Q: How does a binder grip a helix whose leucines and isoleucines lie among charged side chains? That is the problem posed by this DUF771 domain-containing protein from Brochothrix thermosphacta.

The target: METEIEERLERIEERLKTIENMLKRQNLNNMTNWTVKDLAESTGRSTKYIKDRLVNNEVFMPKLESDGVVIYPEGVGGAININTKKMLHFIEENHSKIFGREVYK

The starting 80-residue minibinder: SPPLPGETPEERAERRLENFYEWLSRLQGYFVNQKRVLAEHPPPKEGEKDANLESLKALIDEIEIGMSELEEAIALMKAQ

Predicted complex (target, then binder):
Amino acid sequence: METEIEERLERIEERLKTIENMLKRQNLNNMTNWTVKDLAESTGRSTKYIKDRLVNNEVFMPKLESDGVVIYPEGVGGAININTKKMLHFIEENHSKIFGREVYK
Amino acid sequence: SPPLPGETPEERAERRLENFYEWLSRLQGYFVNQKRVLAEHPPPKEGEKDANLESLKALIDEIEIGMSELEEAIALMKAQ
């Protein structure tokens, strides 16, 4: 029956909102789950700037991944996830390399 | 989600399917990240309850259930 299928799909959509709310609460308590957009906003820079200079920069990516600062998706379409506390520390230690006149190489 | 103005039932079904694929990708990323947060969480003292640890475990469980439900829903919609 079409109504039962629609109700099932709606319940799934409700679970997704519940998960999103739980994630927001977790981030507020632990500051562990930034997106690239959150990081860009915190620095006053565009997402493109942050990707080119930091998150997708080939010089920084190995360290960012190995230290658990950034979790890169393994599949197509996955979201980049940033440990907020570790990223702020990384930025503090590497400020001139990230925000210098040219992309660090 | 409600149908868009002028949207056919087929167009709505396609948009819903695309949304479920997007959500599945998001949940997969969240799952990996939260599992790493769990692995880094200090263990509680013996006999003590850690509300933050329990909340983290509950979140991981909800994400895993959500991924399984999305996979089933996608399969159902494609079989229709």
């Amino acid at each position: 029956m079409e109504t039962e299928i629609e109700e099932r799909l709606e319940r799934i959509e409700e679970r997704l909102k519940t998960i999103e709310n739980m994630l927001k609460r977790q981030n507020l308590n632990n500051m562990t789950n930034w997106t690239v957009k959150d990081l860009a906003e915190s620095t006053g820079r565009s997402t493109k700037y942050i990707k080119d200079r930091l998150v997708n920069n080939e010089v920084f990516m190995p360290k960012l991944e190995s230290d658990g600062v950034v979790i890169y998706p393994e599949g197509v379409g996955g979201a980049i996830n940033i440990n907020t506390k570790k990223m702020l520390h990384f930025i503090e230690e590497n400020h001139s390399k990230i925000f210098g006149r040219e992309v660090y190489k | 989600s409600p149908p868009l103005p002028g949207e056919t039932p087929e167009e709505r079904a396609e948009r819903r399917l695309e949304n479920f694929y997007e959500w599945l990708s998001r949940l997969q990323g969240y799952f990996v990240n939260q599992k790493r947060v769990l692995a880094e969480h200090p263990p509680p003292k013996e006999g003590e309850k850690d509300a933050n640890l329990e909340s983290l475990k509950a979140l991981i469980d909800e994400i895993e259930i959500g991924m399984s439900e999305l996979e089933e829903a996608i399969a159902l919609m494609k079989a229709q």

A: It must bury greasy surface while accommodating those charges. All structures and outcomes here are computed, and none is confirmed by experiment. Each mutant carries swaps in the binder and is compared with the reference, the best design so far.

Q: Serine 55 to asparagine changes a second-helix residue that grazes target Gln26. Stronger binder, weaker binder, or no change?

A: No change is predicted. The pose shifts, but the longer amide still only grazes Gln26.

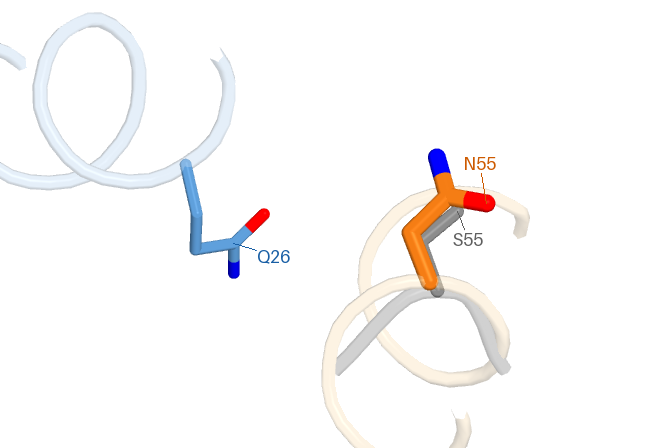
Serine 55 to asparagine beside target Gln26, with the old side chain gray, the new orange and target residues blue. These views use one predicted model apiece and draw its polar contacts as dashes; only those that persist from model to model count as bonds in the text.

Q: How does serine 55 to glycine rate, at that same spot?

A: Most likely beneficial, and it becomes the reference. Gly55 stays at the fringe, while binder Arg26, Tyr30 and Val37 gain contacts with target Ala79, Asn81 and Thr32. Removing the side chain may let the binder settle against these loops.

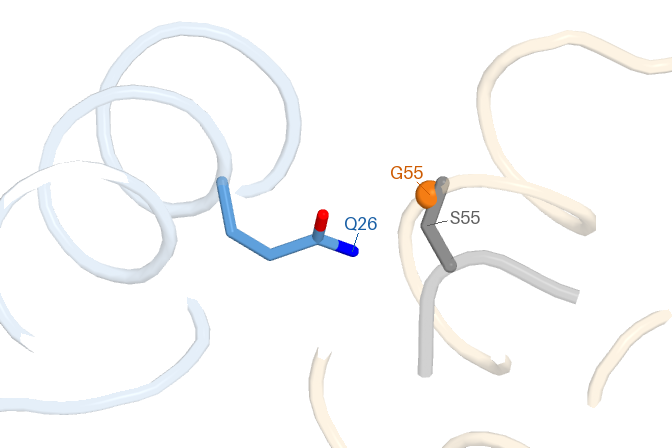
Serine 55 to glycine beside target Gln26.

Q: Imagine glutamate 62 to aspartate with glutamate 69 to glycine. Both second-helix glutamates form salt bridges with target Arg15; the first also touches Ile19 and Met22, the second Ile12. How does affinity compare?

A: Lower than the reference, by prediction. No reliable pose emerges, though shorter side chains plausibly cover less of the target, and glycine may loosen the helix.

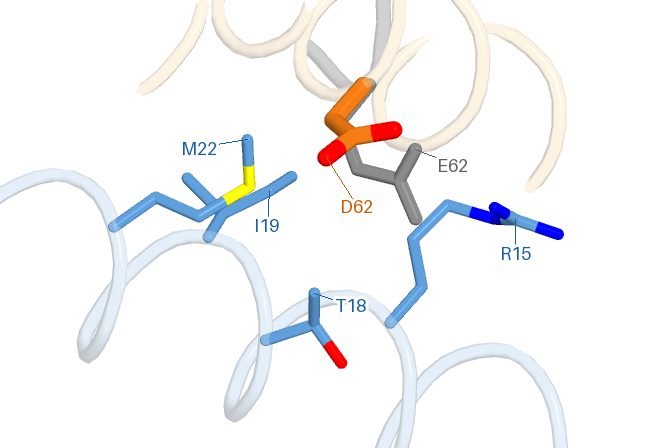
Glutamate 62 to aspartate, overlaid on the earlier pose near target Arg15, Ile19 and Met22.

Q: Is complex formation favoured by isoleucine 65 to glutamine with glutamate 69 to arginine? Both original residues lie against target Arg15.

A: Disfavoured in the model, with no dependable pose. Arg69 may repel that arginine, and Gln65 offers less hydrophobic surface.

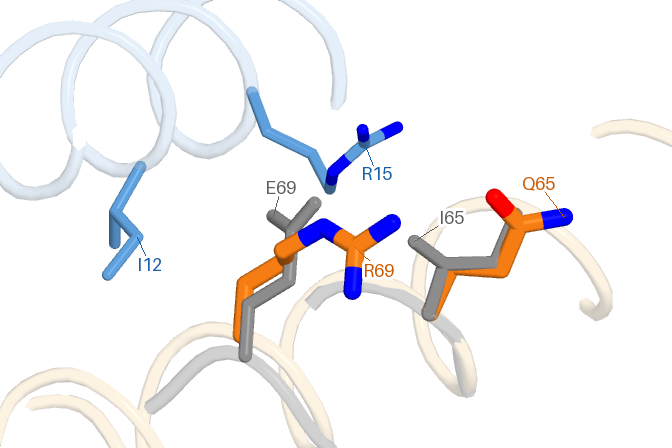
Isoleucine 65 to glutamine and glutamate 69 to arginine, overlaid on the earlier pose near target Ile12 and Arg15.

Q: Take leucine 59 to valine with glutamate 62 to threonine. Leu59 touches target Met22, Leu23 and Gln26, next to Glu62's patch. Stronger, weaker or unchanged?

A: Predicted weaker. Val59 keeps only target Gln26, and Thr62 only Ile19. These short, branched side chains probably lack reach.

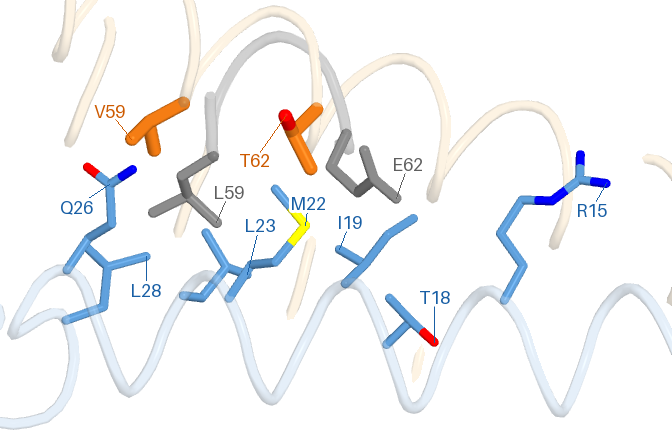
Leucine 59 to valine and glutamate 62 to threonine near target Ile19, Met22 and Gln26.

Q: Rate leucine 56 to alanine, alanine 58 to glutamine and glycine 66 to proline. These second-helix positions brush target Gln26, Met22 and Arg15 respectively.

A: Very harmful, most likely, and the pose is uncertain. Proline disrupting the helix is a reasonable suspect, but its effect isn't isolated.

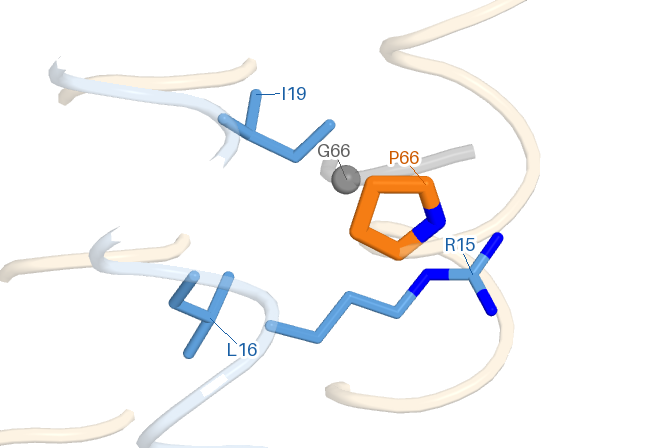
Glycine 66 to proline near target Arg15, Leu16 and Ile19.

Q: Imagine glutamine 34 to serine, glutamate 62 to glutamine and glutamate 69 to leucine. Gln34, in the first helix, skims target Thr32 and Asn33; the glutamates pair with Arg15. What happens to affinity?

A: Predicted affinity is higher, and all three swaps enter the reference. In a shifted pose, Gln62 rests on target Ile19 and Met22, Leu69 covers Ile12 and Arg15, and Ser34 has no steady partner. Packing apparently can replace those salt bridges, though no single swap earns the credit.

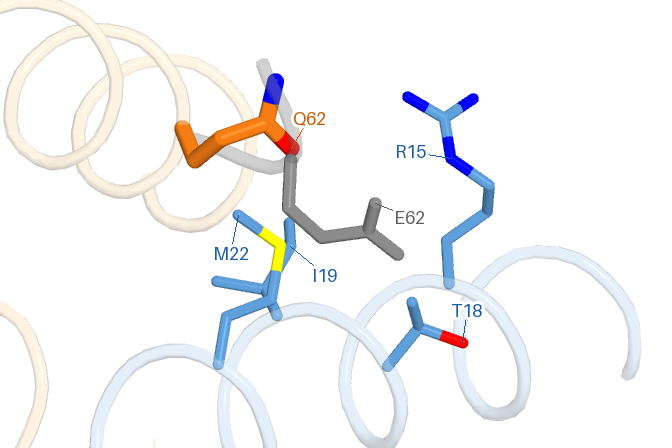
Glutamate 62 to glutamine near target Arg15, Ile19 and Met22.

Q: In the first helix, do arginine 16 to glutamine, valine 32 to alanine and serine 34 to leucine favour the complex? Arg16 pairs with target Glu6 and Glu13 and touches Leu9; the others lack steady contacts.

A: They are predicted to disfavour it. Leu34 reaches target Leu28 and Met31, but Gln16 disengages. The lost charge pairing may outweigh the added packing.

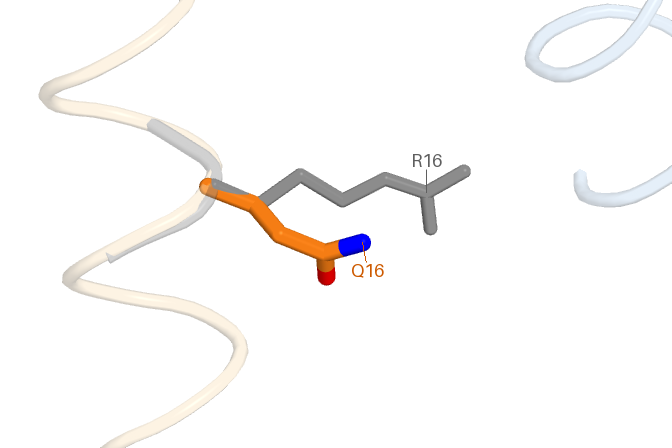
Arginine 16 to glutamine, with no target residue close enough to draw.

Q: Take arginine 36 to lysine with leucine 76 to phenylalanine. Arg36 touches target Thr35 and pairs with Asp38; Leu76, on the other helix, meets Arg8 and Leu9. Stronger, weaker or unchanged?

A: Weaker, as modelled. Both replacements make only glancing contacts, suggesting that shape matters even when charge or greasiness is preserved.

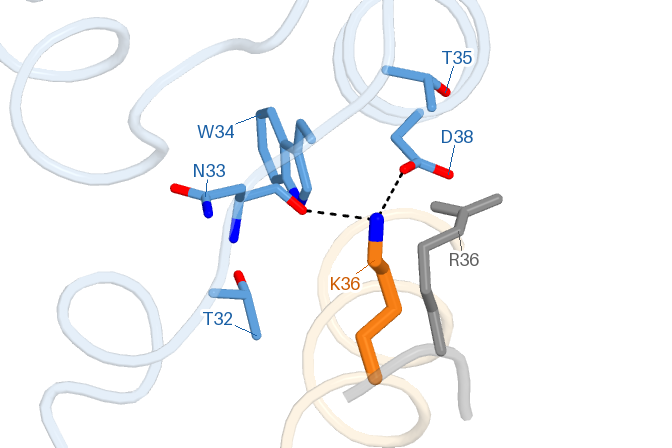
Arginine 36 to lysine near target Trp34, Thr35 and Asp38.

Q: Rate phenylalanine 20 to tyrosine, asparagine 33 to aspartate and glycine 66 to tyrosine. Phe20 lies on target Leu9 and Glu13, binder Asn33 meets target Trp34, and Gly66 skims target Leu16 and Ile19.

A: Most likely very harmful. Without a trustworthy pose the cause is unclear, although tyrosine at 66 could crowd the target helix.

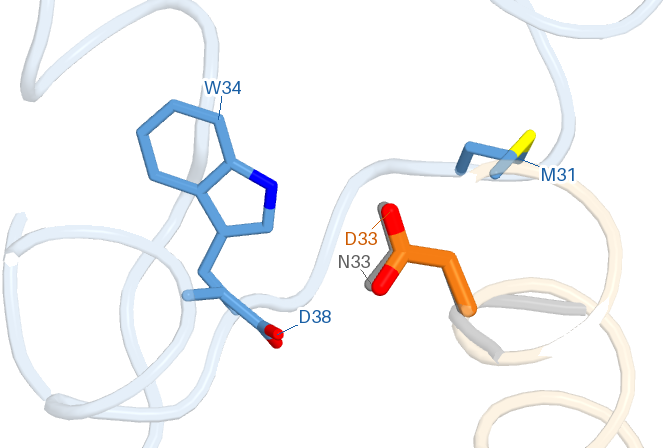
Asparagine 33 to aspartate, overlaid on the earlier pose near target Met31, Trp34 and Asp38.

Q: Imagine arginine 26 to leucine, tyrosine 30 to glutamate and alanine 73 to valine. Their present target partners are, respectively, Glu20 through a salt bridge, Leu23 with Met31, and Ile12. How does affinity compare?

A: It is predicted to be far lower, with no settled pose. Putting a charge where an aromatic ring covered hydrophobic residues may contribute.

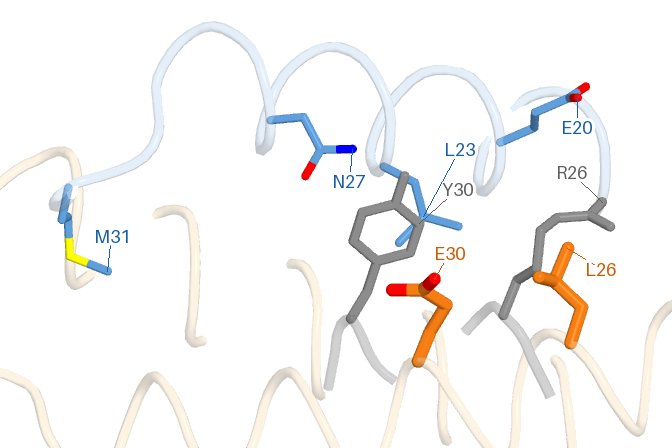
Tyrosine 30 to glutamate and arginine 26 to leucine near target Glu20, Leu23 and Met31.

Q: Is the complex favoured by phenylalanine 20 to valine, leucine 59 to methionine and leucine 70 to histidine? These cover the target helix around Leu9, Leu23 and Leu16 respectively.

A: Disfavoured, the model suggests. The binder sits differently, with Val20 on target Leu23, His70 on Ile19 and Met59 disengaged. Changing several hydrophobic anchors probably upsets the alignment of the helices.

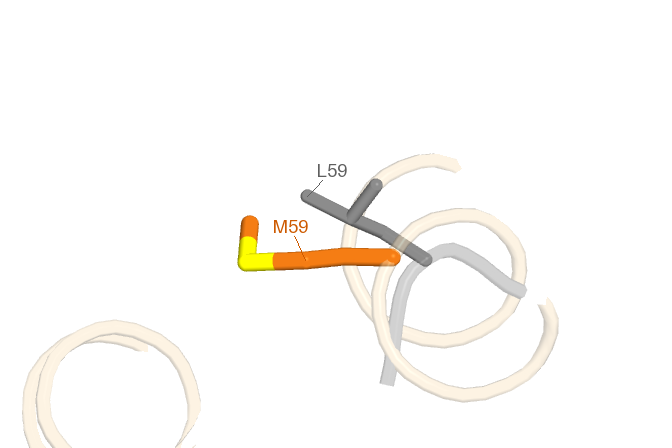
Leucine 59 to methionine, with no target residue close enough to draw.

Q: Take arginine 16 to glutamine with tryptophan 23 to leucine. Arg16 pairs with target Glu6 and Glu13; Trp23 spans Glu13, Leu16 and Lys17 and hydrogen-bonds to Glu20. Stronger, weaker or unchanged?

A: Predicted weaker. Gln16 manages a hydrogen bond to target Glu13, and binder Leu23 touches only Leu16. Losing the charge and the broad ring could both matter.

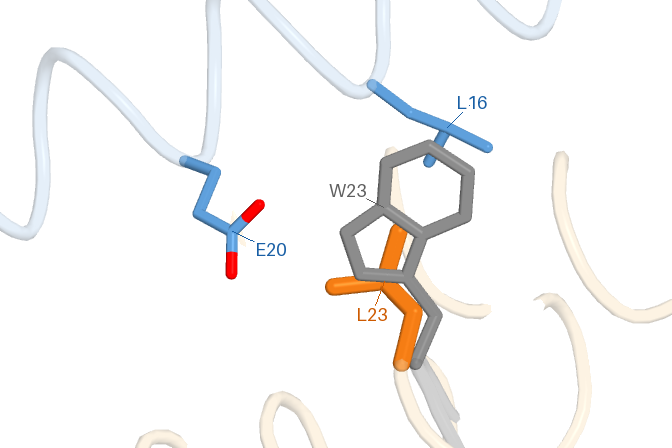
Tryptophan 23 to leucine near target Leu16 and Glu20.

Q: How does alanine 73 to serine rate? This second-helix methyl group rests on target Ile12.

A: Harmful, most likely. Ser73 only skims target Leu9 and Ile12, and the shifted binder loses Trp23's hydrogen bond. A hydroxyl probably suits this greasy patch poorly.

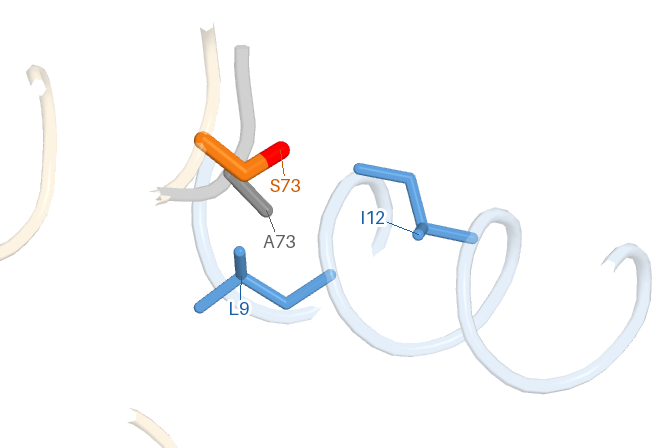
Alanine 73 to serine near target Leu9 and Ile12.

Q: Imagine alanine 73 to leucine, at that same patch, with leucine 76 to histidine, beside target Arg8 and Leu9. How does affinity compare?

A: Predicted affinity is roughly unchanged. Leu73 covers target Arg8, Leu9 and Ile12, while His76 moves to Ile5. The added packing may offset losses, including binder Arg16's salt bridge to Glu13.

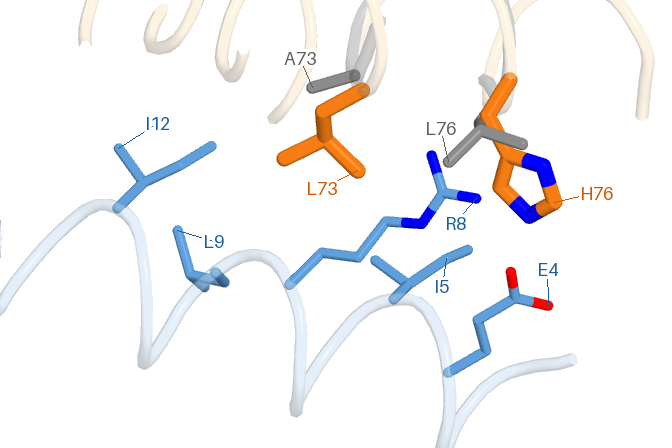
Alanine 73 to leucine and leucine 76 to histidine near target Ile5, Arg8, Leu9 and Ile12.

Q: Does arginine 26 to methionine favour the complex? This first-helix arginine pairs with target Glu20.

A: Formation is predicted to be about the same, so the reference stays. Met26 lies against Glu20, suggesting that packing can stand in for this salt bridge.

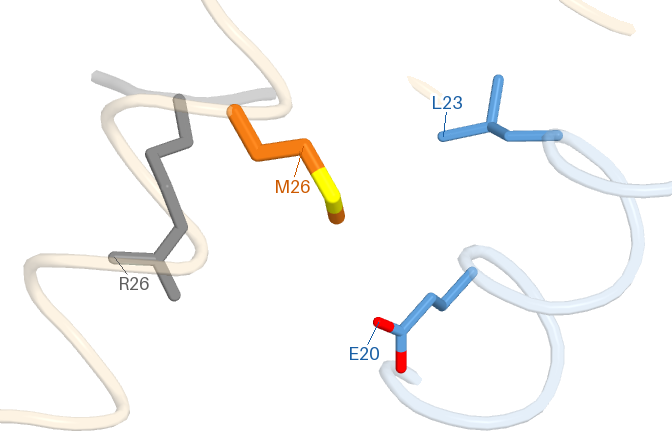
Arginine 26 to methionine near target Glu20 and Leu23.

Q: Combine arginine 26 to methionine with isoleucine 63 to alanine, where the second helix meets target Leu23. Stronger, weaker or unchanged?

A: Much stronger by prediction, and both swaps join the reference. Each new residue touches only lightly, but the pose shifts: binder Ser25 meets target Gly78 and hydrogen-bonds to Ala79's backbone, while Tyr30 reaches target Asn33. Since Met26 alone is neutral, trimming position 63 probably permits the repositioning, perhaps with methionine's help.

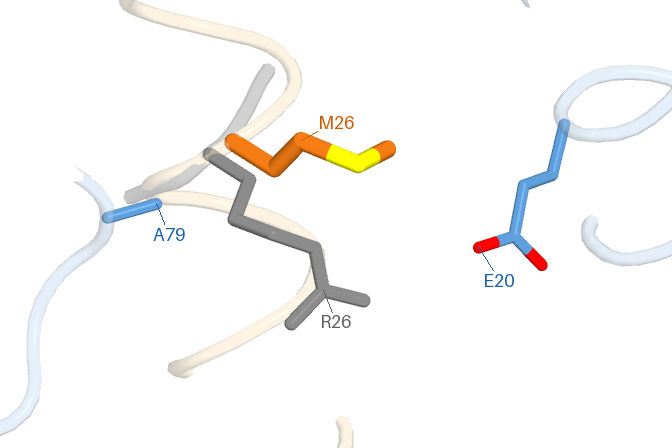
Arginine 26 to methionine near target Glu20 and Ala79.

Q: Rate leucine 70 to glutamine, where the second helix covers target Leu16.

A: Very harmful, most likely. Gln70 scarcely reaches Leu16, and the new loop contacts of binder Ser25 and Tyr30 disappear. This hydrophobic contact may help position the whole binder.

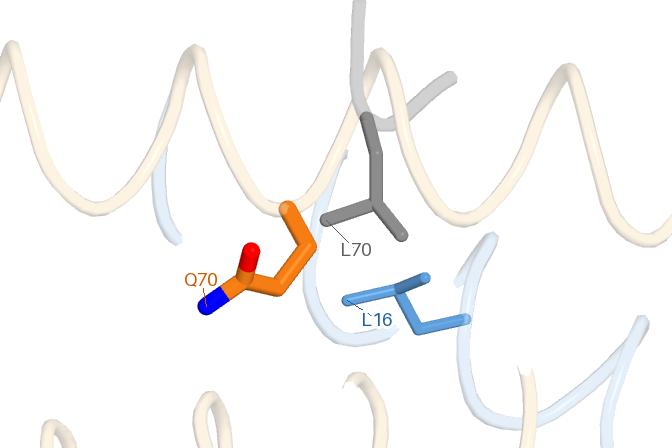
Leucine 70 to glutamine beside target Leu16.

Q: Imagine arginine 36 to glutamine. This first-helix arginine now only brushes target Gly68 and Ile71. How does affinity compare?

A: Far lower in the prediction. Gln36 touches target Lys86, while binder Asn33 loses hydrogen bonds to target Asn81, Asn83 and the Thr32 backbone. That loss may explain the drop, though arginine's own slight contacts don't show why it happens.

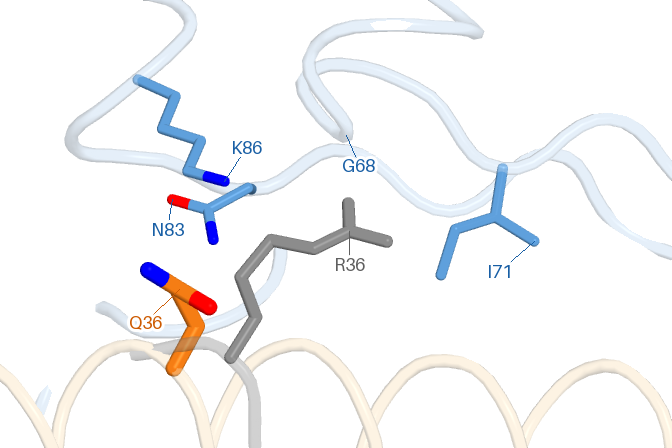
Arginine 36 to glutamine near target Gly68, Ile71, Asn83 and Lys86.

Q: Which design comes out best overall?

A: The one carrying serine 55 to glycine, glutamine 34 to serine, glutamate 62 to glutamine, glutamate 69 to leucine, arginine 26 to methionine and isoleucine 63 to alanine. Its predicted binding is far better than the start's, with a confidently modelled interface.

Its sequence: SPPLPGETPEERAERRLENFYEWLSMLQGYFVNSKRVLAEHPPPKEGEKDANLEGLKALIDQAEIGMSLLEEAIALMKAQ

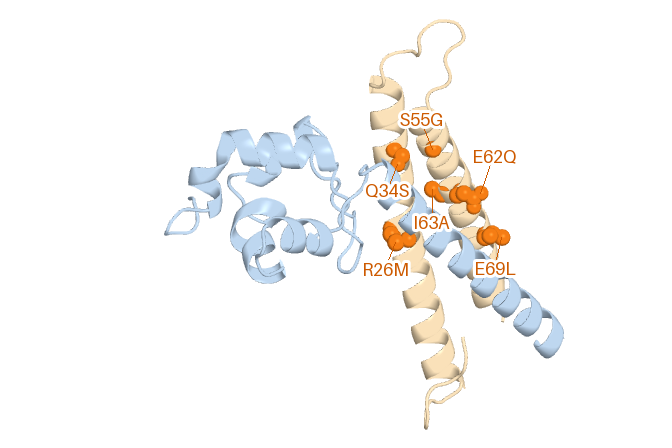
The final complex, with the target pale blue, the binder pale orange and side chains that differ from the start as orange spheres.

Q: What does this target want from a binder?

A: The predictions favour hydrophobic cover along the target helix from Leu9 to Leu23, supplied by binder Phe20, Trp23, Tyr30, Leu59, Leu69, Leu70 and Leu76, with a nonpolar residue at 73. Binder Arg12 and Arg16 complement the acidic patch at target Glu6 and Glu13, whereas target Arg15 needs no acidic partner.

They also favour small residues at binder positions 55 and 63, which seem to let the first helix reach the target's loops. There, binder Ser25 and Asn33 supply hydrogen bonds, and Arg36 is worth keeping. They argue against polar swaps at 70 and 73 and, less certainly because the swaps come in groups, against short side chains at 59 and 62, proline or bulk at 66, a negative charge at 30 and a positive one at 69.